Student: The target is a DUF1476 domain-containing protein from Alphaproteobacteria.

Target sequence: MTTFDKREEGFERKFALDEEQKFKAEARRSKLLGLWVADKLGLSGDAAAAYAKEVVVADLEEAGDADVVRKVTKDLADKGITLPETELRAKMTELYAQAVQEVKAGI

Starting nanobody sequence: EVQLVESGGGLVQPGGSLRLSCTTSTSRFPFMTAGWYRQAPGKQRELVASITSGGSTNYADSMKGRFTISRDNARNTVFLEMNNLTTEDTAVYYCNADAKINGVSLGLYWGQGTQVTVSS

The predicted pose of the binder on its target:
Amino acid sequence: MTTFDKREEGFERKFALDEEQKFKAEARRSKLLGLWVADKLGLSGDAAAAYAKEVVVADLEEAGDADVVRKVTKDLADKGITLPETELRAKMTELYAQAVQEVKAGI
Amino acid sequence: EVQLVESGGGLVQPGGSLRLSCTTSTSRFPFMTAGWYRQAPGKQRELVASITSGGSTNYADSMKGRFTISRDNARNTVFLEMNNLTTEDTAVYYCNADAKINGVSLGLYWGQGTQVTVSS
Repeated sequence: MTTFDKREEGFERKFALDEEQKFKAEARRSKLLGLWVADKLGLSGDAAAAYAKEVVVADLEEAGDADVVRKVTKDLADKGITLPETELRAKMTELYAQAVQEVKAGI
Repeated sequence: EVQLVESGGGLVQPGGSLRLSCTTSTSRFPFMTAGWYRQAPGKQRELVASITSGGSTNYADSMKGRFTISRDNARNTVFLEMNNLTTEDTAVYYCNADAKINGVSLGLYWGQGTQVTVSS
């Protein structure tokens, strides 16, 4: 291992952590969103935690957030709650910022 | 909908080998922890092996040296190579993929399982 290789490895590890941190932040954001939606659905305790995991699972089906938006909108509508997509996406942006802070803090 | 599809199970004689594969439909697989679990009749599901996104492996003590977990992130696939099988290895084998953040599972996907039967 040379000094040059060590420098390139350091950049690649930082870049890889940035990509992994983005994945972690997206998953964390969806957990936070799931908890927020669970409260609107009247779920608490273990039921709220289970719902949040369902939202994370939906987020991981493909890149982007289309599956999450679809799931959350349907689940709320099934309970007679209309949440406009623009308001949902604004909340998701807010929660993503929170998730980034939490992932970087190691929590 | 993310799907995990196991293959490679079947009937094998004691001392034989099998290679299980599990292919996932998500492009997010490279960032997930993958694992193989098994459930024998009348027993609880138990860890066989897991592999992190960075390639670190963990094996249950009874599988050490006989089983090898590996992954191919380009093909969204995790493998379990099983050697020197005994009748005690007879079980349904499940793969999973887990989004872990600092050791905390945020979301799990499970396959439907593939039967491995070790019988003379």

Tutor: Every structure and outcome here is a computer prediction, not a laboratory measurement.

Student: Numbering the nanobody sequentially, is predicted binding diminished in the A99R mutant?

Tutor: Yes, diminished. Position 99 is in the binder's CDR3. Neither the alanine nor the arginine version settles into a reliable pose, so contacts cannot explain the drop. The starting design remains the running best.

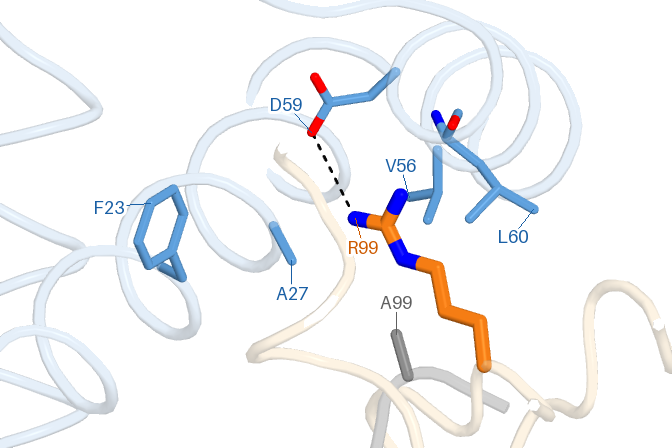
Close-up of A99R near target F23, V56 and L60, with the old side chain gray, the new one orange and target residues blue. These views use one predicted model apiece and draw its polar contacts as dashes; the text goes by what most predictions agree on, which may be fewer bonds.

Student: Is the S27R version predicted to be a better binder than the running best?

Tutor: No, a poorer one, so we keep serine. This CDR1 mutation also leaves the binder's placement uncertain, with no dependable contacts to interpret.

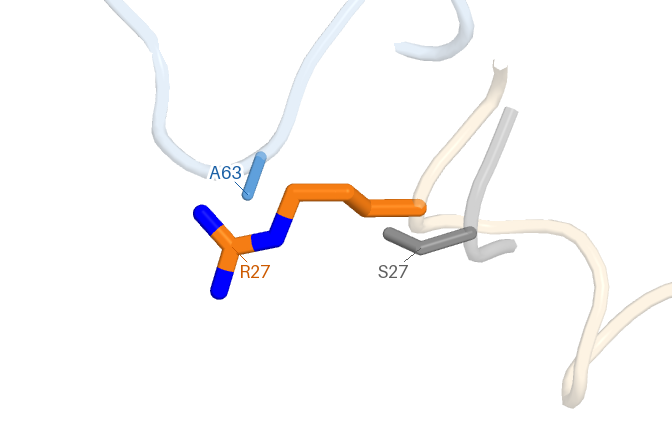
Close-up of S27R with target A63.

Student: Where does L108I fall in the predictions: stronger binder, weaker binder or no change?

Tutor: Stronger binder, and it becomes the running best. A credible pose now emerges, although I108 in CDR3 only grazes target V57. Isoleucine branches closer to the backbone than leucine, so it may act by shaping the loop.

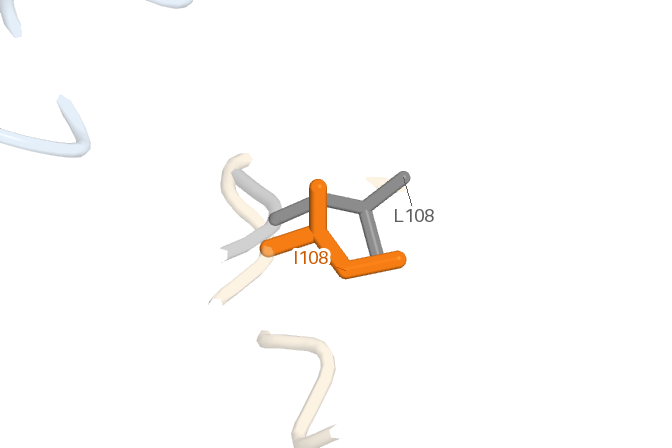
Close-up of L108I, with no target residue near enough to be drawn.

Student: Does R28N+L106F hurt or help predicted binding?

Tutor: It helps, and both mutations carry forward. In CDR1, binder R28 lies against target F23 and L60 and forms a salt bridge with E26; asparagine keeps only the F23 contact. In CDR3, L106 packs against target A27, K31 and V56, and phenylalanine adds the target's R28. Binder E1 also gains a backbone-to-backbone hydrogen bond with target E61. The ring may suit the long hydrocarbon stems of arginine and lysine, but neither mutation can take the credit alone.

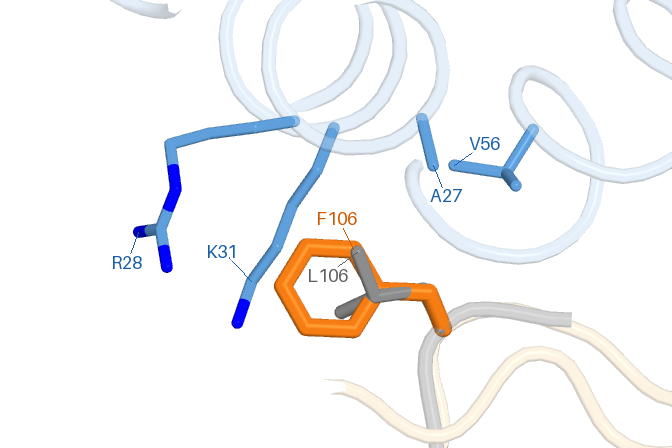
Close-up of L106F with target A27, R28, K31 and V56.

Student: What happens to predicted affinity with F31P+V104A?

Tutor: It falls sharply, and the pair is dropped. Before the change, F31 in CDR1 rests on target E19, E20 and F23, while V104 in CDR3 just brushes target K31. Afterward there is no reliable pose. Losing the ring is a plausible cause, though the two mutations are not separated here.

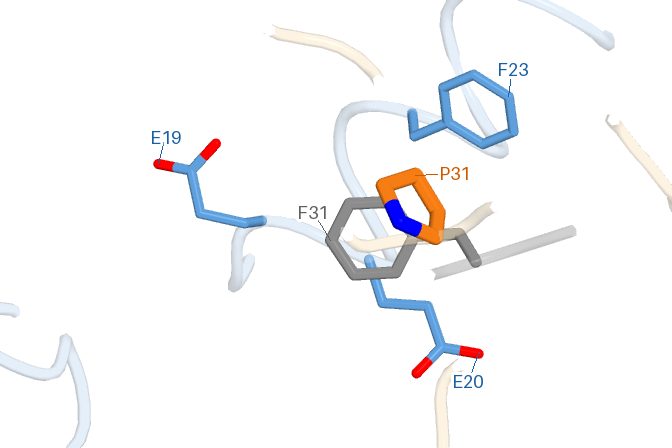
Close-up of F31P with target E19, E20 and F23.

Student: Is predicted binding diminished by F31T alone?

Tutor: Yes, greatly, and the pose again becomes uncertain. Threonine is probably too small and polar to replace the ring's packing across the target helix at E19, E20 and F23. Replacing F31 is thus enough for a large loss, and phenylalanine stays.

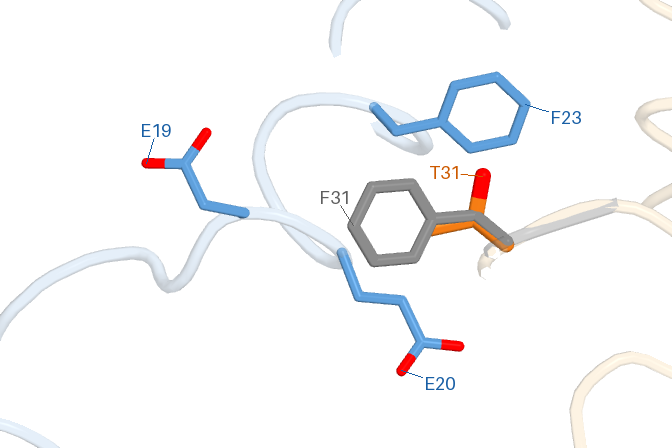
Close-up of F31T, laid onto the earlier design's pose, with target E19, E20 and F23.

Student: Is S105F expected to bind better than the running best?

Tutor: No, far worse, so serine stays. S105 in CDR3 only skims target K53, and with phenylalanine the model finds no convincing placement. That faint contact hardly explains the loss; perhaps the bulky ring disturbs the loop beside binder F106.

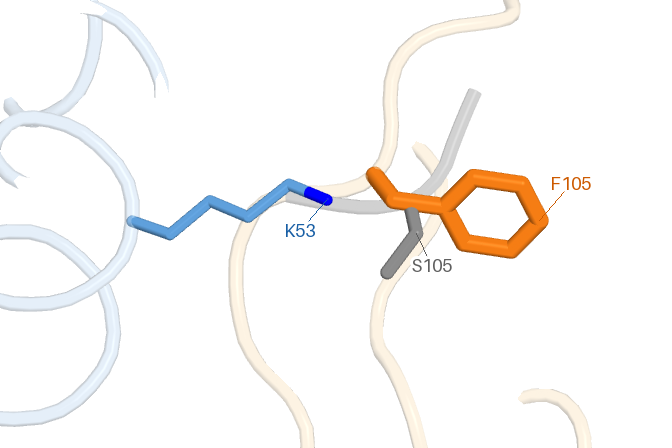
Close-up of S105F, laid onto the earlier design's pose, with target K53.

Student: Is Y109V predicted to be stronger, weaker or unchanged?

Tutor: Stronger, making it the running best. Y109 in CDR3 packs against target V57, L60 and E61 and hydrogen-bonds to the backbone of V57 and E61. Valine keeps only the packing on L60 and E61. Elsewhere, binder M32 gains target L60, binder F106 loses target A27, and binder E1 loses its backbone-to-backbone bond with E61. The lost contacts make the gain hard to explain, but a compact side chain may let the binder sit better around target L60.

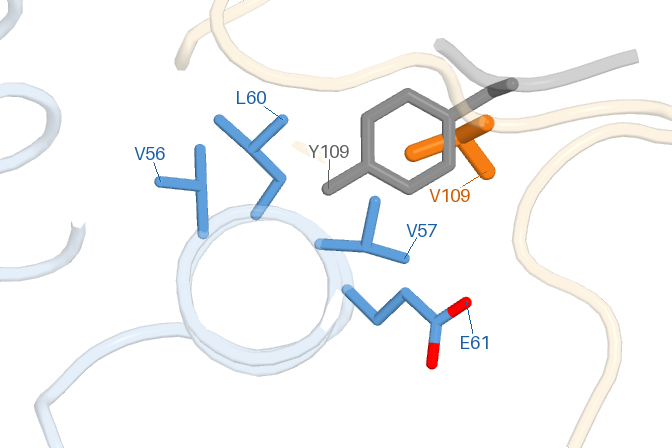
Close-up of Y109V with target V56, V57, L60 and E61.

Student: Does F31Y hurt or help in the model?

Tutor: Neither, so F31 is retained. Tyrosine covers the same target residues, E19, E20 and F23. Set beside the threonine result, this suggests that the aromatic ring matters and an added hydroxyl makes little difference.

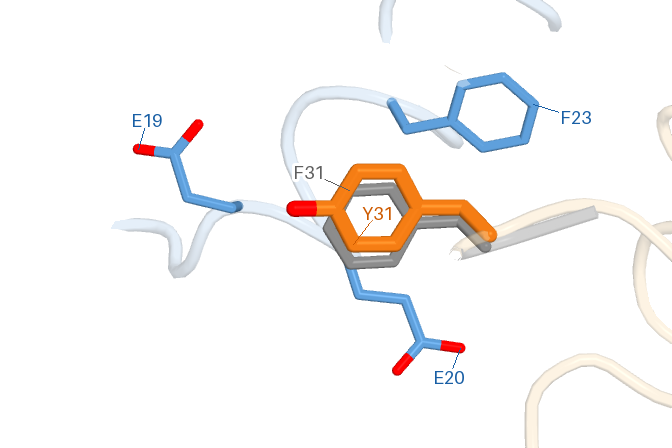
Close-up of F31Y with target E19, E20 and F23.

Student: What does I101W do to computed affinity?

Tutor: It holds about steady, and we keep isoleucine. I101 in CDR3 leans on target K24. Tryptophan reaches F23 and A27 as well, and binder F106 regains target A27. There seems to be room for a large ring, but the extra contact brings no clear benefit.

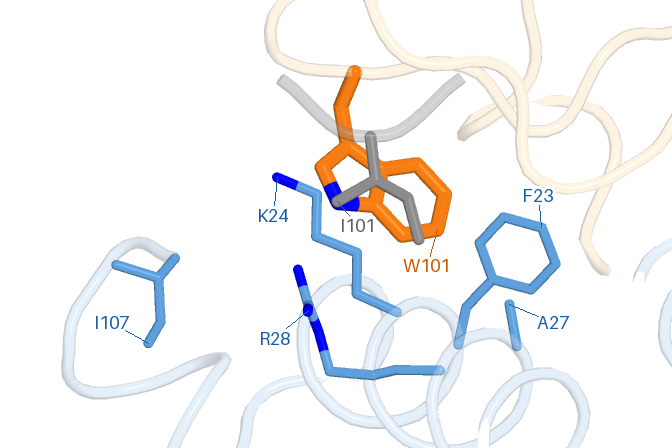
Close-up of I101W with target F23, K24, A27 and R28.

Student: Is predicted binding diminished in the A99V mutant?

Tutor: No, it is enhanced, and this becomes the running best. A99 packs between target F23 and L60. Valine keeps both and reaches V56, while binder V109 picks up target V57. Its extra methyl groups probably fill this hydrophobic patch more snugly. The long, charged arginine may have been a poor match for the same patch, though that mutant had no reliable pose.

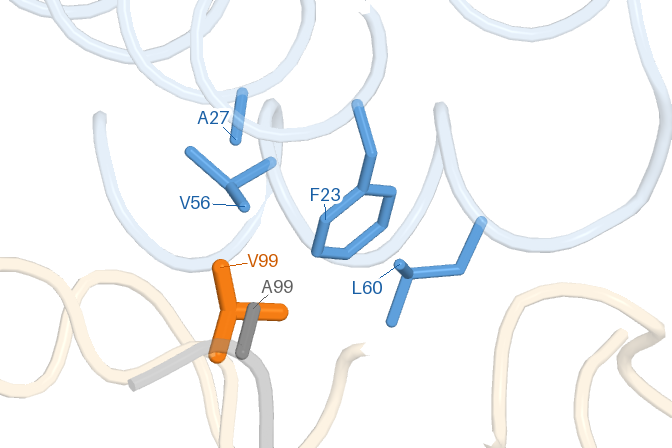
Close-up of A99V with target F23, A27, V56 and L60.

Student: Does the model make I108V a better binder than the running best?

Tutor: No, they are on par, and I108 stays. Both side chains make only glancing contact with target V57. Both also branch next to the backbone, unlike the original leucine, which fits the idea that this position influences loop shape.

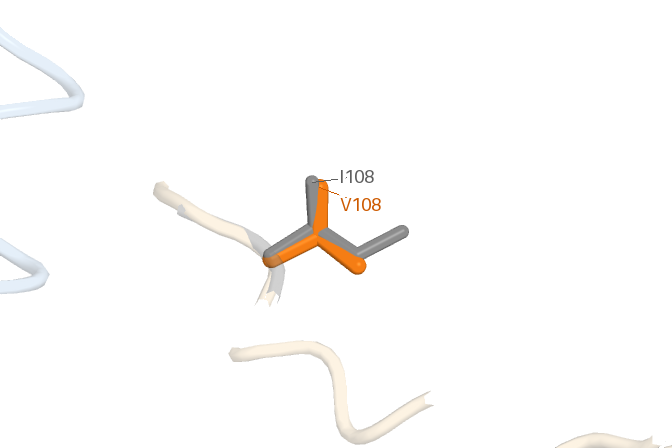
Close-up of I108V, with no target residue near enough to be drawn.

Student: Which predicted bin does F106M belong in: stronger, weaker or no change?

Tutor: Weaker, so phenylalanine stays. Methionine holds on to target K31 and V56 but gives up target R28, which binder I101 now touches. Binder V99 also loses target V56, and binder T26 loses its hydrogen bond to the backbone of target L60. A flat, rigid ring may brace this arrangement better than a flexible chain.

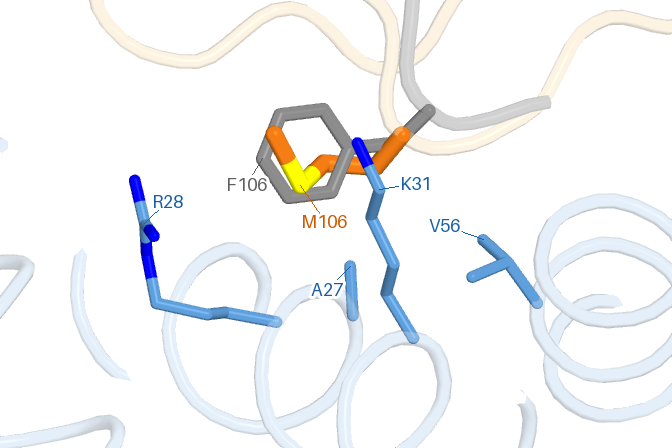
Close-up of F106M with target A27, R28, K31 and V56.

Student: Is F106W+G107R expected to hurt or help binding?

Tutor: It hurts badly, and neither mutation is kept. Tryptophan retains target K31 and V56 but trades R28 for A52 and K53. Binder G107 lies in light contact with target K53, V56 and V57, whereas arginine grazes only K53. Binder I101 gains target K31 and V56, binder V2 loses its hold on target L60 and E61, and binder E1 bonds differently to E61. The added bulk seems to shift the binder, but either mutation could be responsible.

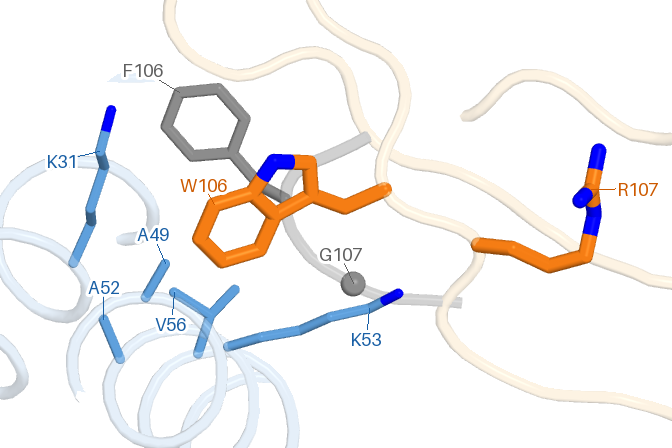
Close-up of F106W+G107R, with the old binder laid onto the new pose, showing target K31, A52, K53 and V56.

Student: What happens to predicted affinity when G107E is introduced?

Tutor: It drops steeply, and glycine stays. The light contacts with target K53, V56 and V57 give way to an uncertain pose. With both the arginine and glutamate mutants faring poorly, the sign of the charge is unlikely to be the issue. The loop may pass too close to the helix for a long side chain, or need glycine's backbone flexibility.

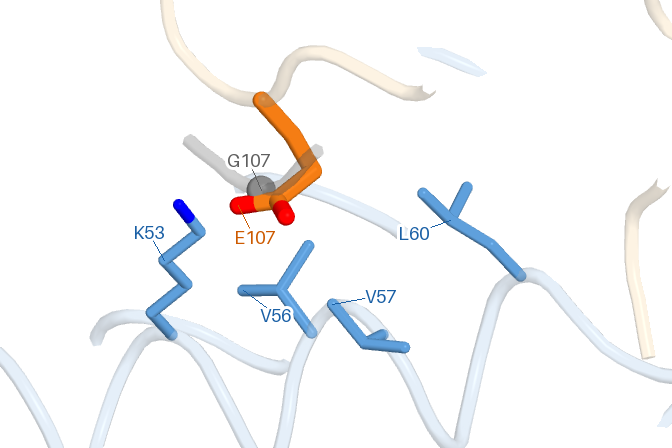
Close-up of G107E with target K53, V56, V57 and L60.

Student: Is modelled binding diminished in the V109N mutant?

Tutor: Yes, severely, so valine stays. In the running best, V109 packs against target V57, but asparagine makes no lasting contact. Binder E1 and V2 lose their hydrogen bonds to target E61, V2 leaves target L60, and binder I101 gains target A27, R28 and K31. Asparagine is close to valine in size, so its polarity is the likelier problem, and tyrosine's larger ring also packed here.

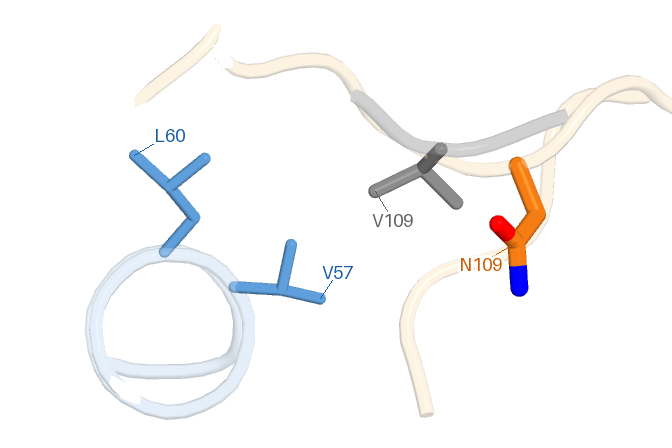
Close-up of V109N with target V57 and L60.

Student: Which design comes out best overall?

Tutor: The one carrying R28N+A99V+L106F+L108I+Y109V. It is predicted to bind far better than the start, with a confidently modelled interface.

Final sequence: EVQLVESGGGLVQPGGSLRLSCTTSTSNFPFMTAGWYRQAPGKQRELVASITSGGSTNYADSMKGRFTISRDNARNTVFLEMNNLTTEDTAVYYCNADVKINGVSFGIVWGQGTQVTVSS

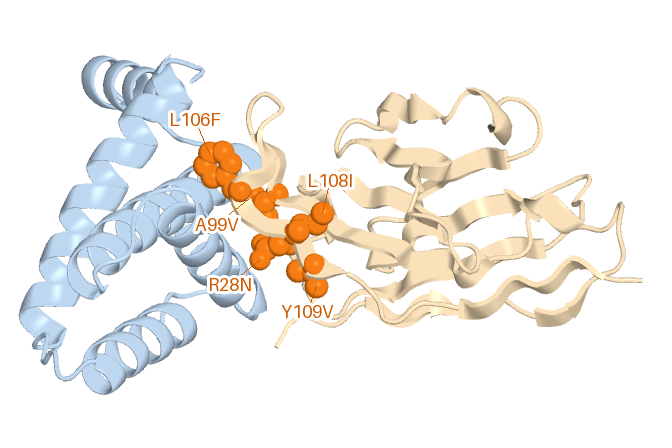
The whole final complex, with the target pale blue, the binder pale orange and side chains that differ from the start as orange spheres.

Student: What does this target want from a binder?

Tutor: The predictions favor close hydrophobic packing on its helices, centered on target F23, V56 and L60. Binder V99 touches all of these, and M32 adds packing on F23 and L60. Position 31 favors an aromatic ring, phenylalanine or tyrosine, over target E19, E20 and F23. Position 106 favors phenylalanine against target R28, K31 and V56, and 109 a compact nonpolar side chain against V57. Isoleucine or valine suits 108, while 101 accepts isoleucine or tryptophan beside target K24.

Hydrogen bonds surround this core, though their individual value is untested. Binder E1 and V2 bond to target E61, T26 and N28 to the backbone of target L60, S53 to target E20, and N102 to the backbone of target G106 and I107.

The predictions argue against arginine at binder positions 27 or 99, losing the ring at 31 or 106, phenylalanine at 105, a long charged replacement for G107, and asparagine at 109. They favor side chains that fit their patch, since extra contacts alone do not ensure a better design.